The binding site on this acyl carrier protein from Nostocales posed a problem of mixed chemistry. Its largely helical surface set acidic side chains beside exposed methionine, leucine and aromatic ones, so an antibody Fv had to cover greasy patches without stranding charges away from water.

Target sequence: MSNAEQLNIERTVLELLEYFVCEAGQKPQLTDILIDDLKVDGDDFGMDFVLELQRKFQIKIPAKEWNEVFTVQDVVNLVKRFYQ

Starting Fv: VH: EVQLVESGGGLVQPGGSLRLSCAASEITISNSYMRWVRQAPGKGLEWVSDIRFKDRTYYADSVKGRFSISRDNSKNTMYLQMSDLRAEDTAVYYCARVPPVFQPGREVWGQGTTVTVSS VL: DIQMTQSPASLSASVGDRVTISCQASQDSIFILNWYQHKPGRAPKLLIFDADILLTGVPSRFSGSGSGTHFTLTISSLQPEDIATYYCLQHDDYLVTFGGGTKVEIK

Predicted structure:
């Protein structure tokens, strides 16, 4: 995977998190913890982020794969695993 | 206990309007993904509408342009404003919290409210 | 739009029987396929999340399987309390579709 593809995945994940998950003015970072920093499991998370992520990259990520995802970096790494 | 309670159902004439409410207790619905589902007599369950993070809204084609989903965070209550009602809108309407991808066991449903559209 | 064809529309079986219900999608674009149990006068209840994840508190006799366009719900040993209508639900893009339902009765 090229450096340009890696940076595109990171940028896209951050942009989608900002749009679908973050509150107004909040900028997500790769080191952010989804539950604690972005409040994903505090009723703020929904399927829209996951669906748009899959659409943008033309991938299908089984819902069970999300059990091992804790940080924004983990989201990026998950996309890398399923992206060709 | 975590609870969703629908209200506002009733009898209405074709072309009329009605607003359904979904009051939540022991669960905060602000920014939660919330859903309306209906069941017409003798029919199966049909998705109607979602309200999602940042109040983004989505509708089934059968109701688009006629129904409007919203919520009032200060009252912890979701609404379905129904306009231009038709006989085929006759159903029991349920509200629900959409199952979160990471914690699907946190799904919650109300018990339903009945809407009858009849001359 | 994805249509979900659920079969059979109804079935009748004896206590202890193995019951299988299927859902067929018109396209291979489903993100999540869920199974619901709905009893008259009660709210629908989520049994299976994303094809095969059994929710806590749901009896282990329930299981789900499938991928792509074909999905099944199985009750390994039917019990009297399993009398209900069962629905699949799919979520693809931004839209949601239920199957037509399968009414399960005891002989």
């Amino acid at each position: 995977m090229s450096n340009a593809e890696q940076l595109n995945i990171e940028r896209t994940v951050l942009e989608l998190l900002e749009y679908f998950v973050c509150e107004a003015g909040q900028k997500p970072q790769l080191t952010d913890i989804l539950i604690d920093d972005l409040k994903v499991d505090g009723d703020d998370f929904g399927m829209d982020f996951v669906l748009e992520l899959q659409r943008k990259f033309q991938i299908k990520i089984p819902a069970k794969e999300w059990n091992e995802v804790f940080t924004v970096q983990d989201v990026v790494n998950l996309v890398k695993r399923f992206y060709q | 206990e975590v609870q969703l309670v629908e209200s506002g159902g009733g009898l209405v004439q074709p072309g009329g309007s009605l607003r359904l409410s979904c009051a939540a207790s022991e669960i905060t619905i602000s920014n939660s993904y919330m859903r309306w589902v209906r069941q017409a007599p003798g029919k199966g369950l049909e998705w109607v509408s979602d309200i999602r993070f940042k109040d983004r809204t989505y509708y089934a084609d059968s109701v688009k342009g006629r129904f409007s989903i919203s919520r009032d965070n200060s009252k912890n209550t979701m609404y379905l404003q129904m306009s231009d009602l038709r006989a085929e809108d006759t159903a029991v309407y349920y509200c629900a919290r959409v199952p979160p991808v990471f914690q699907p066991g946190r799904e919650v449903w109300g018990q339903g409210t009945t809407v009858t559209v009849s001359s | 739009d994805i249509q979900m064809t659920q079969s059979p529309a109804s079935l009748s079986a004896s206590v202890g029987d193995r019951v299988t219900i299927s859902c067929q999608a018109s396209q291979d674009s489903i993100f999540i396929l869920n199974w619901y149990q709905h009893k008259p006068g009660r709210a629908p209840k989520l049994l299976i999340f994303d094809a095969d994840i059994l929710l806590t508190g749901v009896p282990s006799r329930f299981s789900g399987s499938g991928s792509g366009t074909h999905f099944t719900l199985t009750i390994s040993s039917l019990q009297p309390e399993d009398i209900a209508t069962y629905y699949c639900l799919q979520h693809d893009d931004y839209l949601v579709t239920f199957g037509g339902g399968t009414k399960v009765e005891i002989k």

Residues are numbered sequentially along each chain, and those without a heavy-chain or light-chain label belong to the target. All structures and binding effects described here, however believable, were computed and never measured.

The first candidate combined heavy-chain p.Arg52Phe/p.Arg97Ser/p.Phe102Glu with light-chain p.Asp50Tyr. The arginines had formed salt bridges with Asp48 and Asp43, respectively, the phenylalanine had rested on Val40, Phe45 and Trp66, and the aspartate had hydrogen-bonded to the Ala63 backbone. The candidate ranked far below the start, with no reliable pose. Removing positive charges while putting a carboxylate beside aromatic rings probably suited this acidic site poorly.

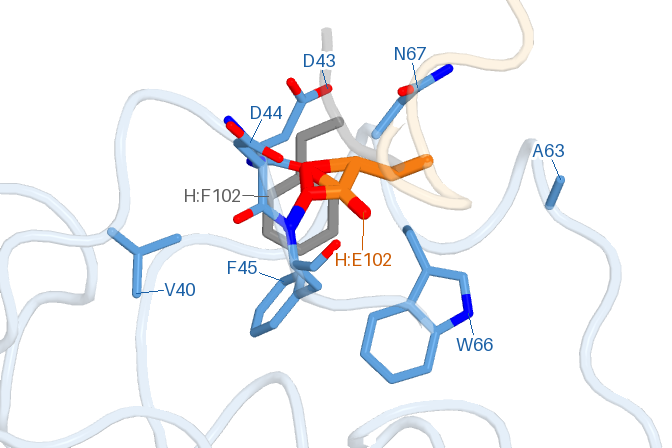
Heavy-chain p.Phe102Glu near Val40, Phe45 and Trp66, with the old side chain gray, the new one orange and target residues blue. Here and below, any dashes link polar atoms that lie close in one sampled model; the text counts only contacts that most of the models share.

Light-chain p.His91Gln altered a CDR-L3 residue that lay against Met47 and Leu51. The change was predicted to stabilize the complex, and this became the working design. Glutamine kept the Met47 contact, while light-chain Ile30 reached Gln54 and Gln58. A flexible amide may have let the neighboring loops settle better than the ring had.

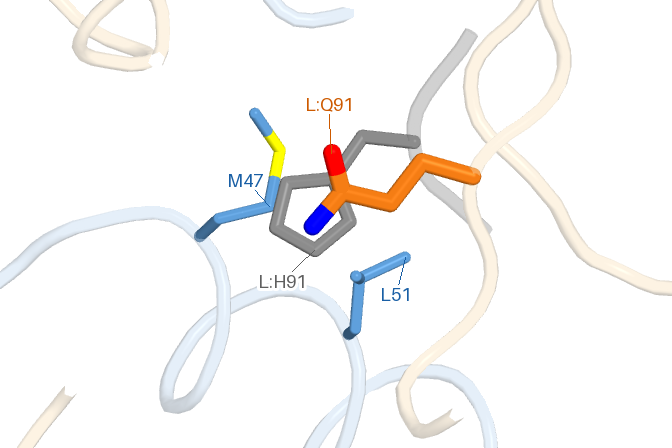
Light-chain p.His91Gln beside Met47 and Leu51.

Next, heavy-chain p.Arg97Glu accompanied light-chain p.Ile53Thr. The arginine had paired with Asp43, and the isoleucine had touched Ala63 and Lys64. A large predicted loss followed, and no dependable pose emerged. Charge reversal opposite Asp43 was a likely cause, though the smaller threonine may have contributed.

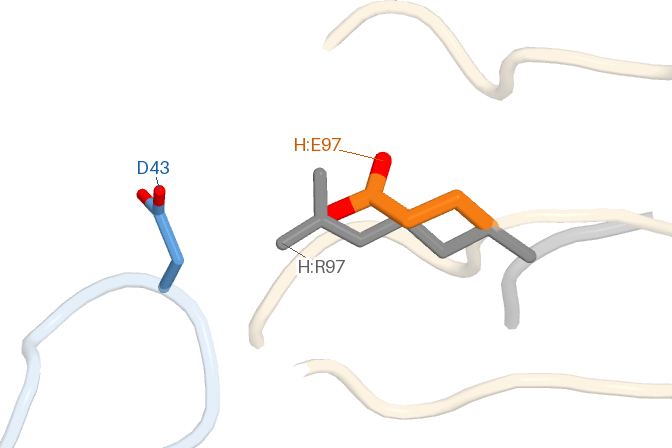
Heavy-chain p.Arg97Glu opposite Asp43.

Heavy-chain p.Ser32Ile/p.Phe102Trp/p.Arg106Tyr was tried with light-chain p.Phe49Leu. The serine and arginine had grazed Asp43, the heavy-chain phenylalanine had met Phe45 and Trp66, and the light-chain one had covered Ala63. The modelled interaction got much weaker. Tryptophan kept the aromatic contacts and isoleucine brushed Asp44, but tyrosine and leucine made no lasting contact, suggesting that the trouble lay outside the tryptophan.

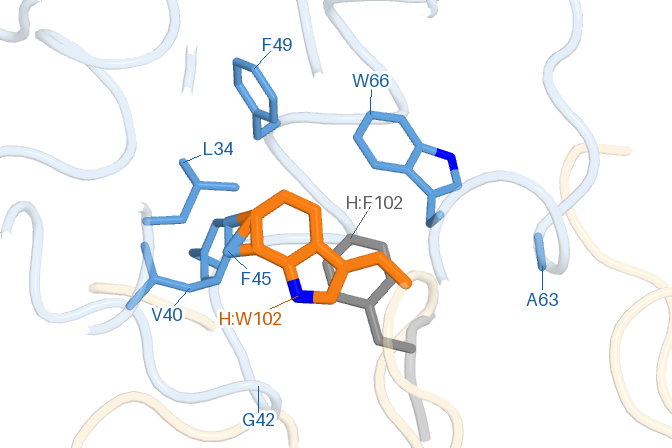
Heavy-chain p.Phe102Trp near Gly42, Phe45 and Trp66.

Heavy-chain p.Ser32Tyr/p.Arg52His replaced the serine at the edge of Asp43 and the arginine bridging to Asp48. This candidate ranked much lower and could not be placed with confidence. Histidine, shorter and mostly neutral, probably could not sustain the salt bridge, and tyrosine may have crowded the acidic patch.

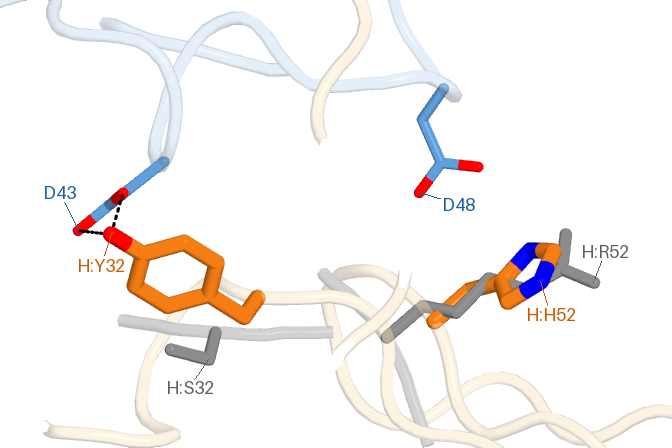
Heavy-chain p.Ser32Tyr/p.Arg52His near Asp43 and Asp48.

In CDR-H3, heavy-chain p.Arg97Asn/p.Val101Lys changed the partner of Asp43 and a valine resting on Met47. The pair was predicted to destabilize the complex severely, leaving its geometry uncertain. It plausibly gave up a useful charge while introducing another over nonpolar surface.

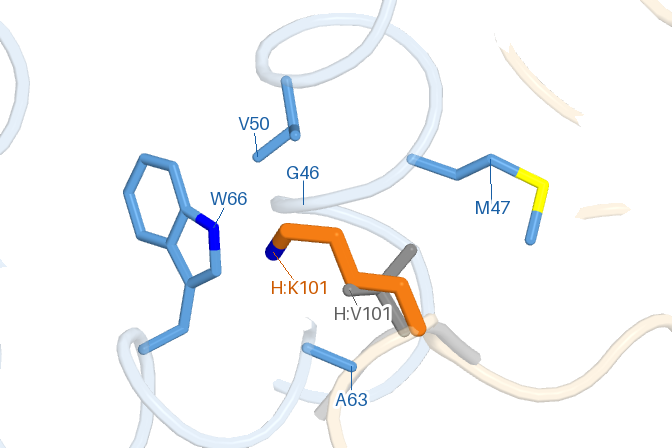
Heavy-chain p.Val101Lys near Met47, Val50 and Trp66.

Another candidate joined heavy-chain p.Phe102Tyr to light-chain p.Asp93His. The phenylalanine had contacted Phe45 and Trp66; the aspartate had touched Leu51 and paired with Arg55, but sat close to the like-charged Glu52. The result was a predicted gain, and both changes entered the working design. Tyrosine retained Trp66, while histidine lay against Leu51, Glu52 and Arg55 and hydrogen-bonded to Glu52. Relief of repulsion may have outweighed the lost salt bridge, although neither change was tested alone.

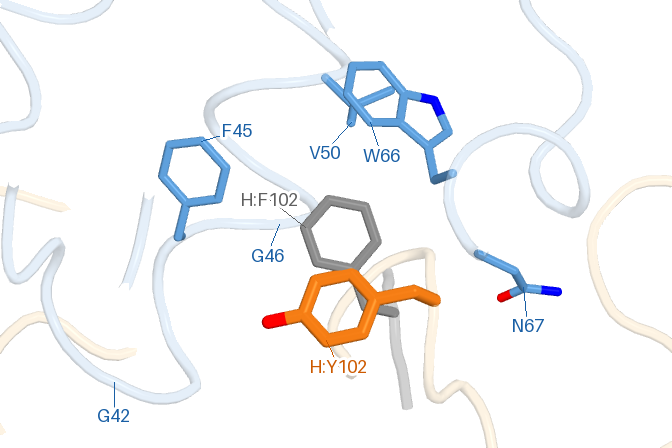
Heavy-chain p.Phe102Tyr near Phe45 and Trp66.

Heavy-chain p.Phe53His/p.Tyr102Trp/p.Gly105Glu came with light-chain p.Asp92Ser. The phenylalanine had leaned on Tyr19 and Phe20 and the tyrosine on Trp66, whereas the glycine had no stable contact and the aspartate only skimmed Leu51. This candidate was predicted to bind more tightly, and all four changes were carried forward. Histidine preserved the packing and added a hydrogen bond to the Phe20 backbone, and tryptophan spread across Gly42, Phe45, Gly46 and Trp66. Glutamate stayed clear and serine remained marginal. The new rings offered the likeliest explanation, since glycines leave room for a broad side chain to lie against a helix.

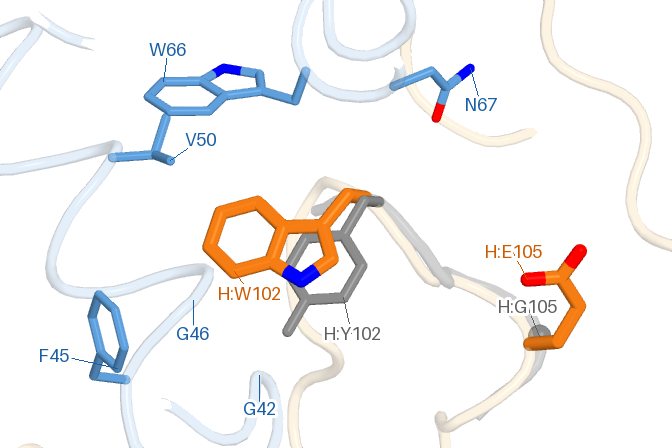
Heavy-chain p.Tyr102Trp/p.Gly105Glu, with Gly42, Phe45, Gly46 and Trp66.

Heavy-chain p.Val101Ser was then combined with light-chain p.Ile30Leu/p.Phe49Met/p.Ser92His. The valine had nestled among Met47, Val50, Ala63 and Trp66, the isoleucine had spanned Gln54, Gln58, Ile59 and Lys60, the phenylalanine had covered Met47 and Ala63, and the serine had brushed Leu51. The modelled interaction weakened sharply. The new serine only grazed Ala63 and Trp66, leucine kept just Gln58, methionine disengaged and histidine stayed peripheral. Thinner nonpolar packing probably explained the drop.

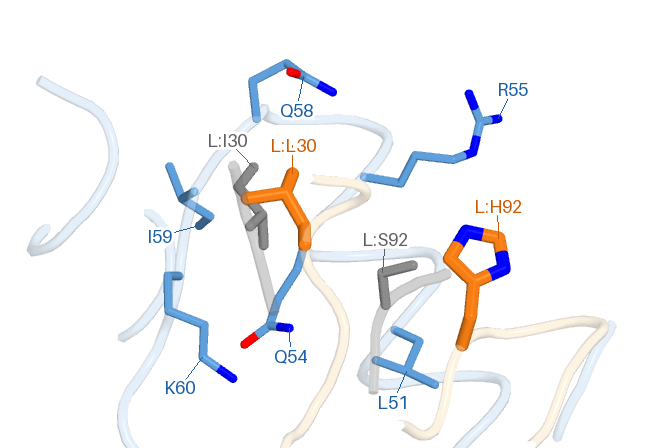
Light-chain p.Ile30Leu/p.Ser92His near Leu51, Gln54, Gln58 and Lys60.

Heavy-chain p.Arg97Asn returned alongside light-chain p.Ile53His, at positions that had engaged Asp43 and the Ala63–Lys64 pair, respectively. The candidate ranked lower than the working design. Neither replacement held a steady contact, so the lost salt bridge, the lost packing or both could have been responsible.

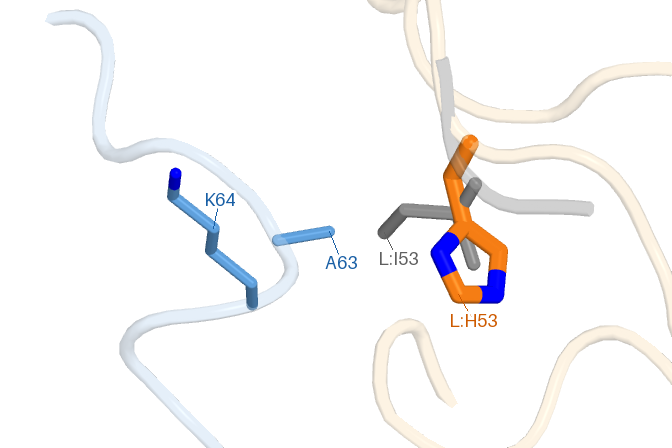
Light-chain p.Ile53His beside Ala63 and Lys64.

Light-chain p.Tyr94Glu exchanged a ring that rested against Arg55. Predicted binding was essentially unchanged, and the working design stood. Glutamate formed no lasting salt bridge, a reminder that nearby opposite charges need not pair, and the tyrosine had apparently contributed little.

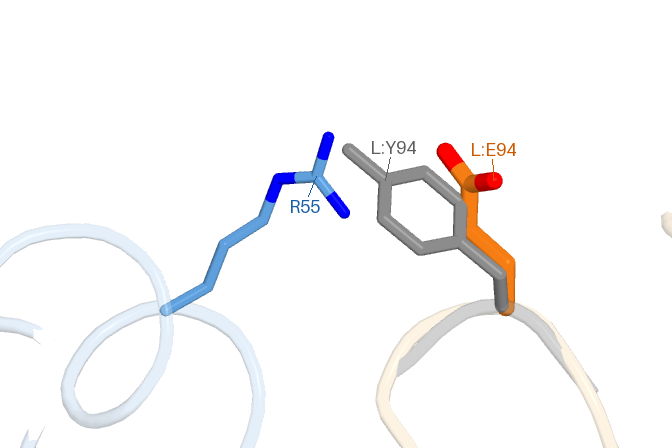
Light-chain p.Tyr94Glu near Arg55.

Heavy-chain p.Pro100His replaced a proline lying over Gly42 and Gly46. The candidate was predicted to bind far more weakly. Histidine hydrogen-bonded to the Gly42 backbone and touched Asp43, but left Gly46, and heavy-chain His53 lost its packing on Tyr19 and Phe20. The compact, rigid proline had probably maintained a fit that a new hydrogen bond could not replace.

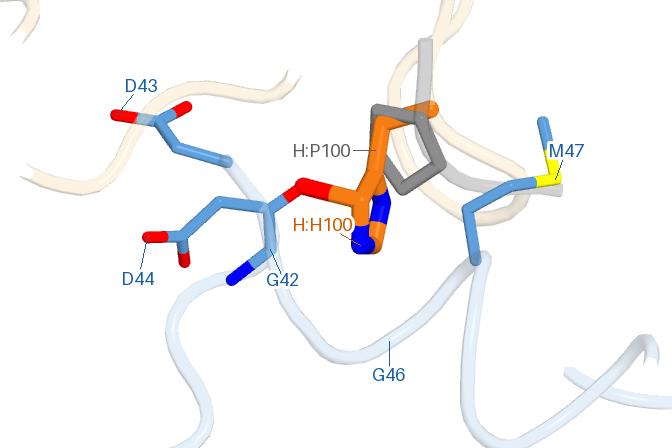
Heavy-chain p.Pro100His near Gly42, Asp43 and Gly46.

Heavy-chain p.Arg56Leu was paired with light-chain p.Phe31Asp/p.Asp50Asn/p.Tyr94His. The arginine had bonded to Tyr19, Asp48 and Glu52, the phenylalanine had skimmed Lys60, the aspartate had bonded to Lys60 and the Ala63 backbone, and the tyrosine had touched Arg55. The predicted loss was large, with no trustworthy pose. Disrupted charge pairing on both chains was a possible reason, but no single change could be blamed.

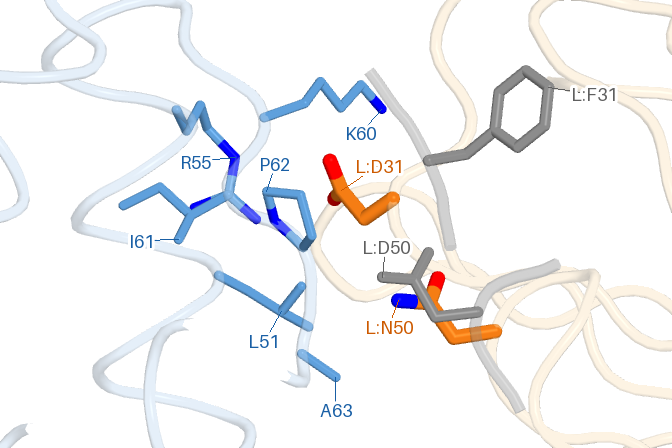
Light-chain p.Phe31Asp/p.Asp50Asn near Lys60 and Ala63.

Heavy-chain p.Arg52Leu and light-chain p.Phe49Val altered an arginine now simply packed against Asp48 and the framework ring over Met47 and Ala63. Together they were predicted to destabilize the complex greatly. Leucine still touched Asp48, but valine fell short of the target. A hydrocarbon beside a carboxylate and an uncovered Met47 could each have been costly.

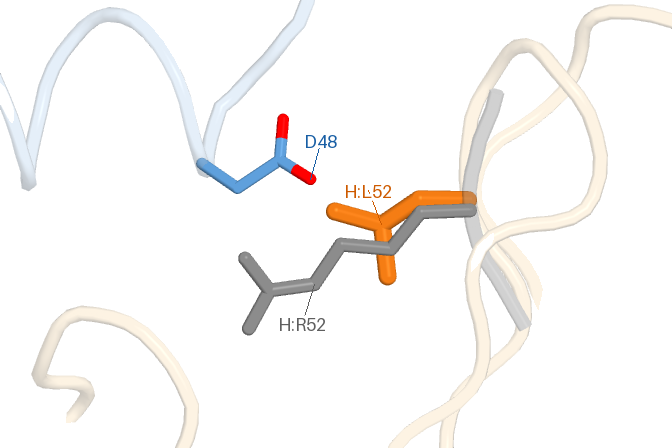
Heavy-chain p.Arg52Leu near Asp48, with the previous binder superimposed on the new pose.

Heavy-chain p.Arg56Lys changed the side chain that hydrogen-bonded to Tyr19 and bridged to Asp48 and Glu52. It ranked about level with the working design and was not adopted. Lysine made no steady contact, so those bonds appeared dispensable, at least while the positive charge remained.

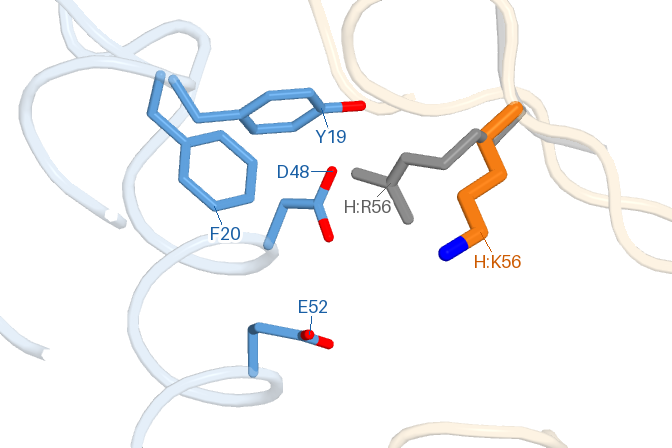
Heavy-chain p.Arg56Lys near Tyr19, Asp48 and Glu52.

The best design carried heavy-chain p.Phe53His/p.Phe102Trp/p.Gly105Glu and light-chain p.His91Gln/p.Asp92Ser/p.Asp93His. It ranked far above the start, with a confidently modelled interface.

Final Fv: VH: EVQLVESGGGLVQPGGSLRLSCAASEITISNSYMRWVRQAPGKGLEWVSDIRHKDRTYYADSVKGRFSISRDNSKNTMYLQMSDLRAEDTAVYYCARVPPVWQPEREVWGQGTTVTVSS VL: DIQMTQSPASLSASVGDRVTISCQASQDSIFILNWYQHKPGRAPKLLIFDADILLTGVPSRFSGSGSGTHFTLTISSLQPEDIATYYCLQQSHYLVTFGGGTKVEIK

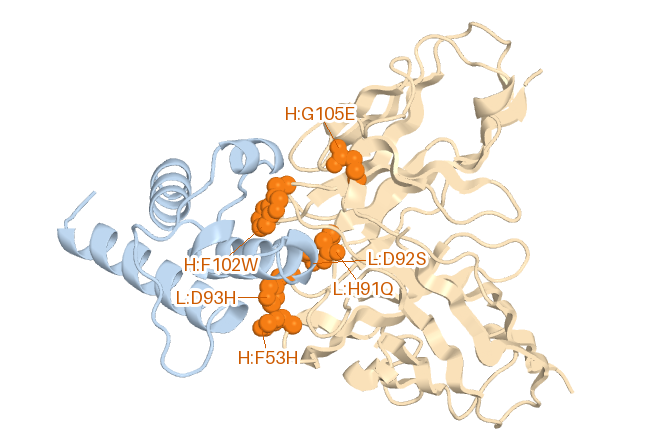
The final complex, with the target pale blue, the binder pale orange and side chains differing from the start as orange spheres.

Overall, the predictions favored close nonpolar coverage from Gly42 through Met47 to Ala63 and Trp66, supplied by proline, valine and tryptophan at heavy-chain 100, 101 and 102 and phenylalanine at light-chain 49. Around that core they favored heavy-chain Arg97 and Arg52 facing Asp43 and Asp48, light-chain Asp50 facing Lys60, and light-chain Ile30 and Ile53 for packing. Polar side chains able to both pack and hydrogen-bond suited heavy-chain 53 and light-chain 93 (histidine), and glutamine suited light-chain 91. Much of this evidence came from grouped changes, with only light-chain Gln91 and heavy-chain Pro100 shown individually to matter. Light-chain 94 tolerated glutamate and heavy-chain 56 lysine. The predictions argued against placing acids opposite Asp43 or Glu52, removing the arginines at heavy-chain 52 and 97, enlarging heavy-chain Pro100, or putting smaller or charged side chains over Met47.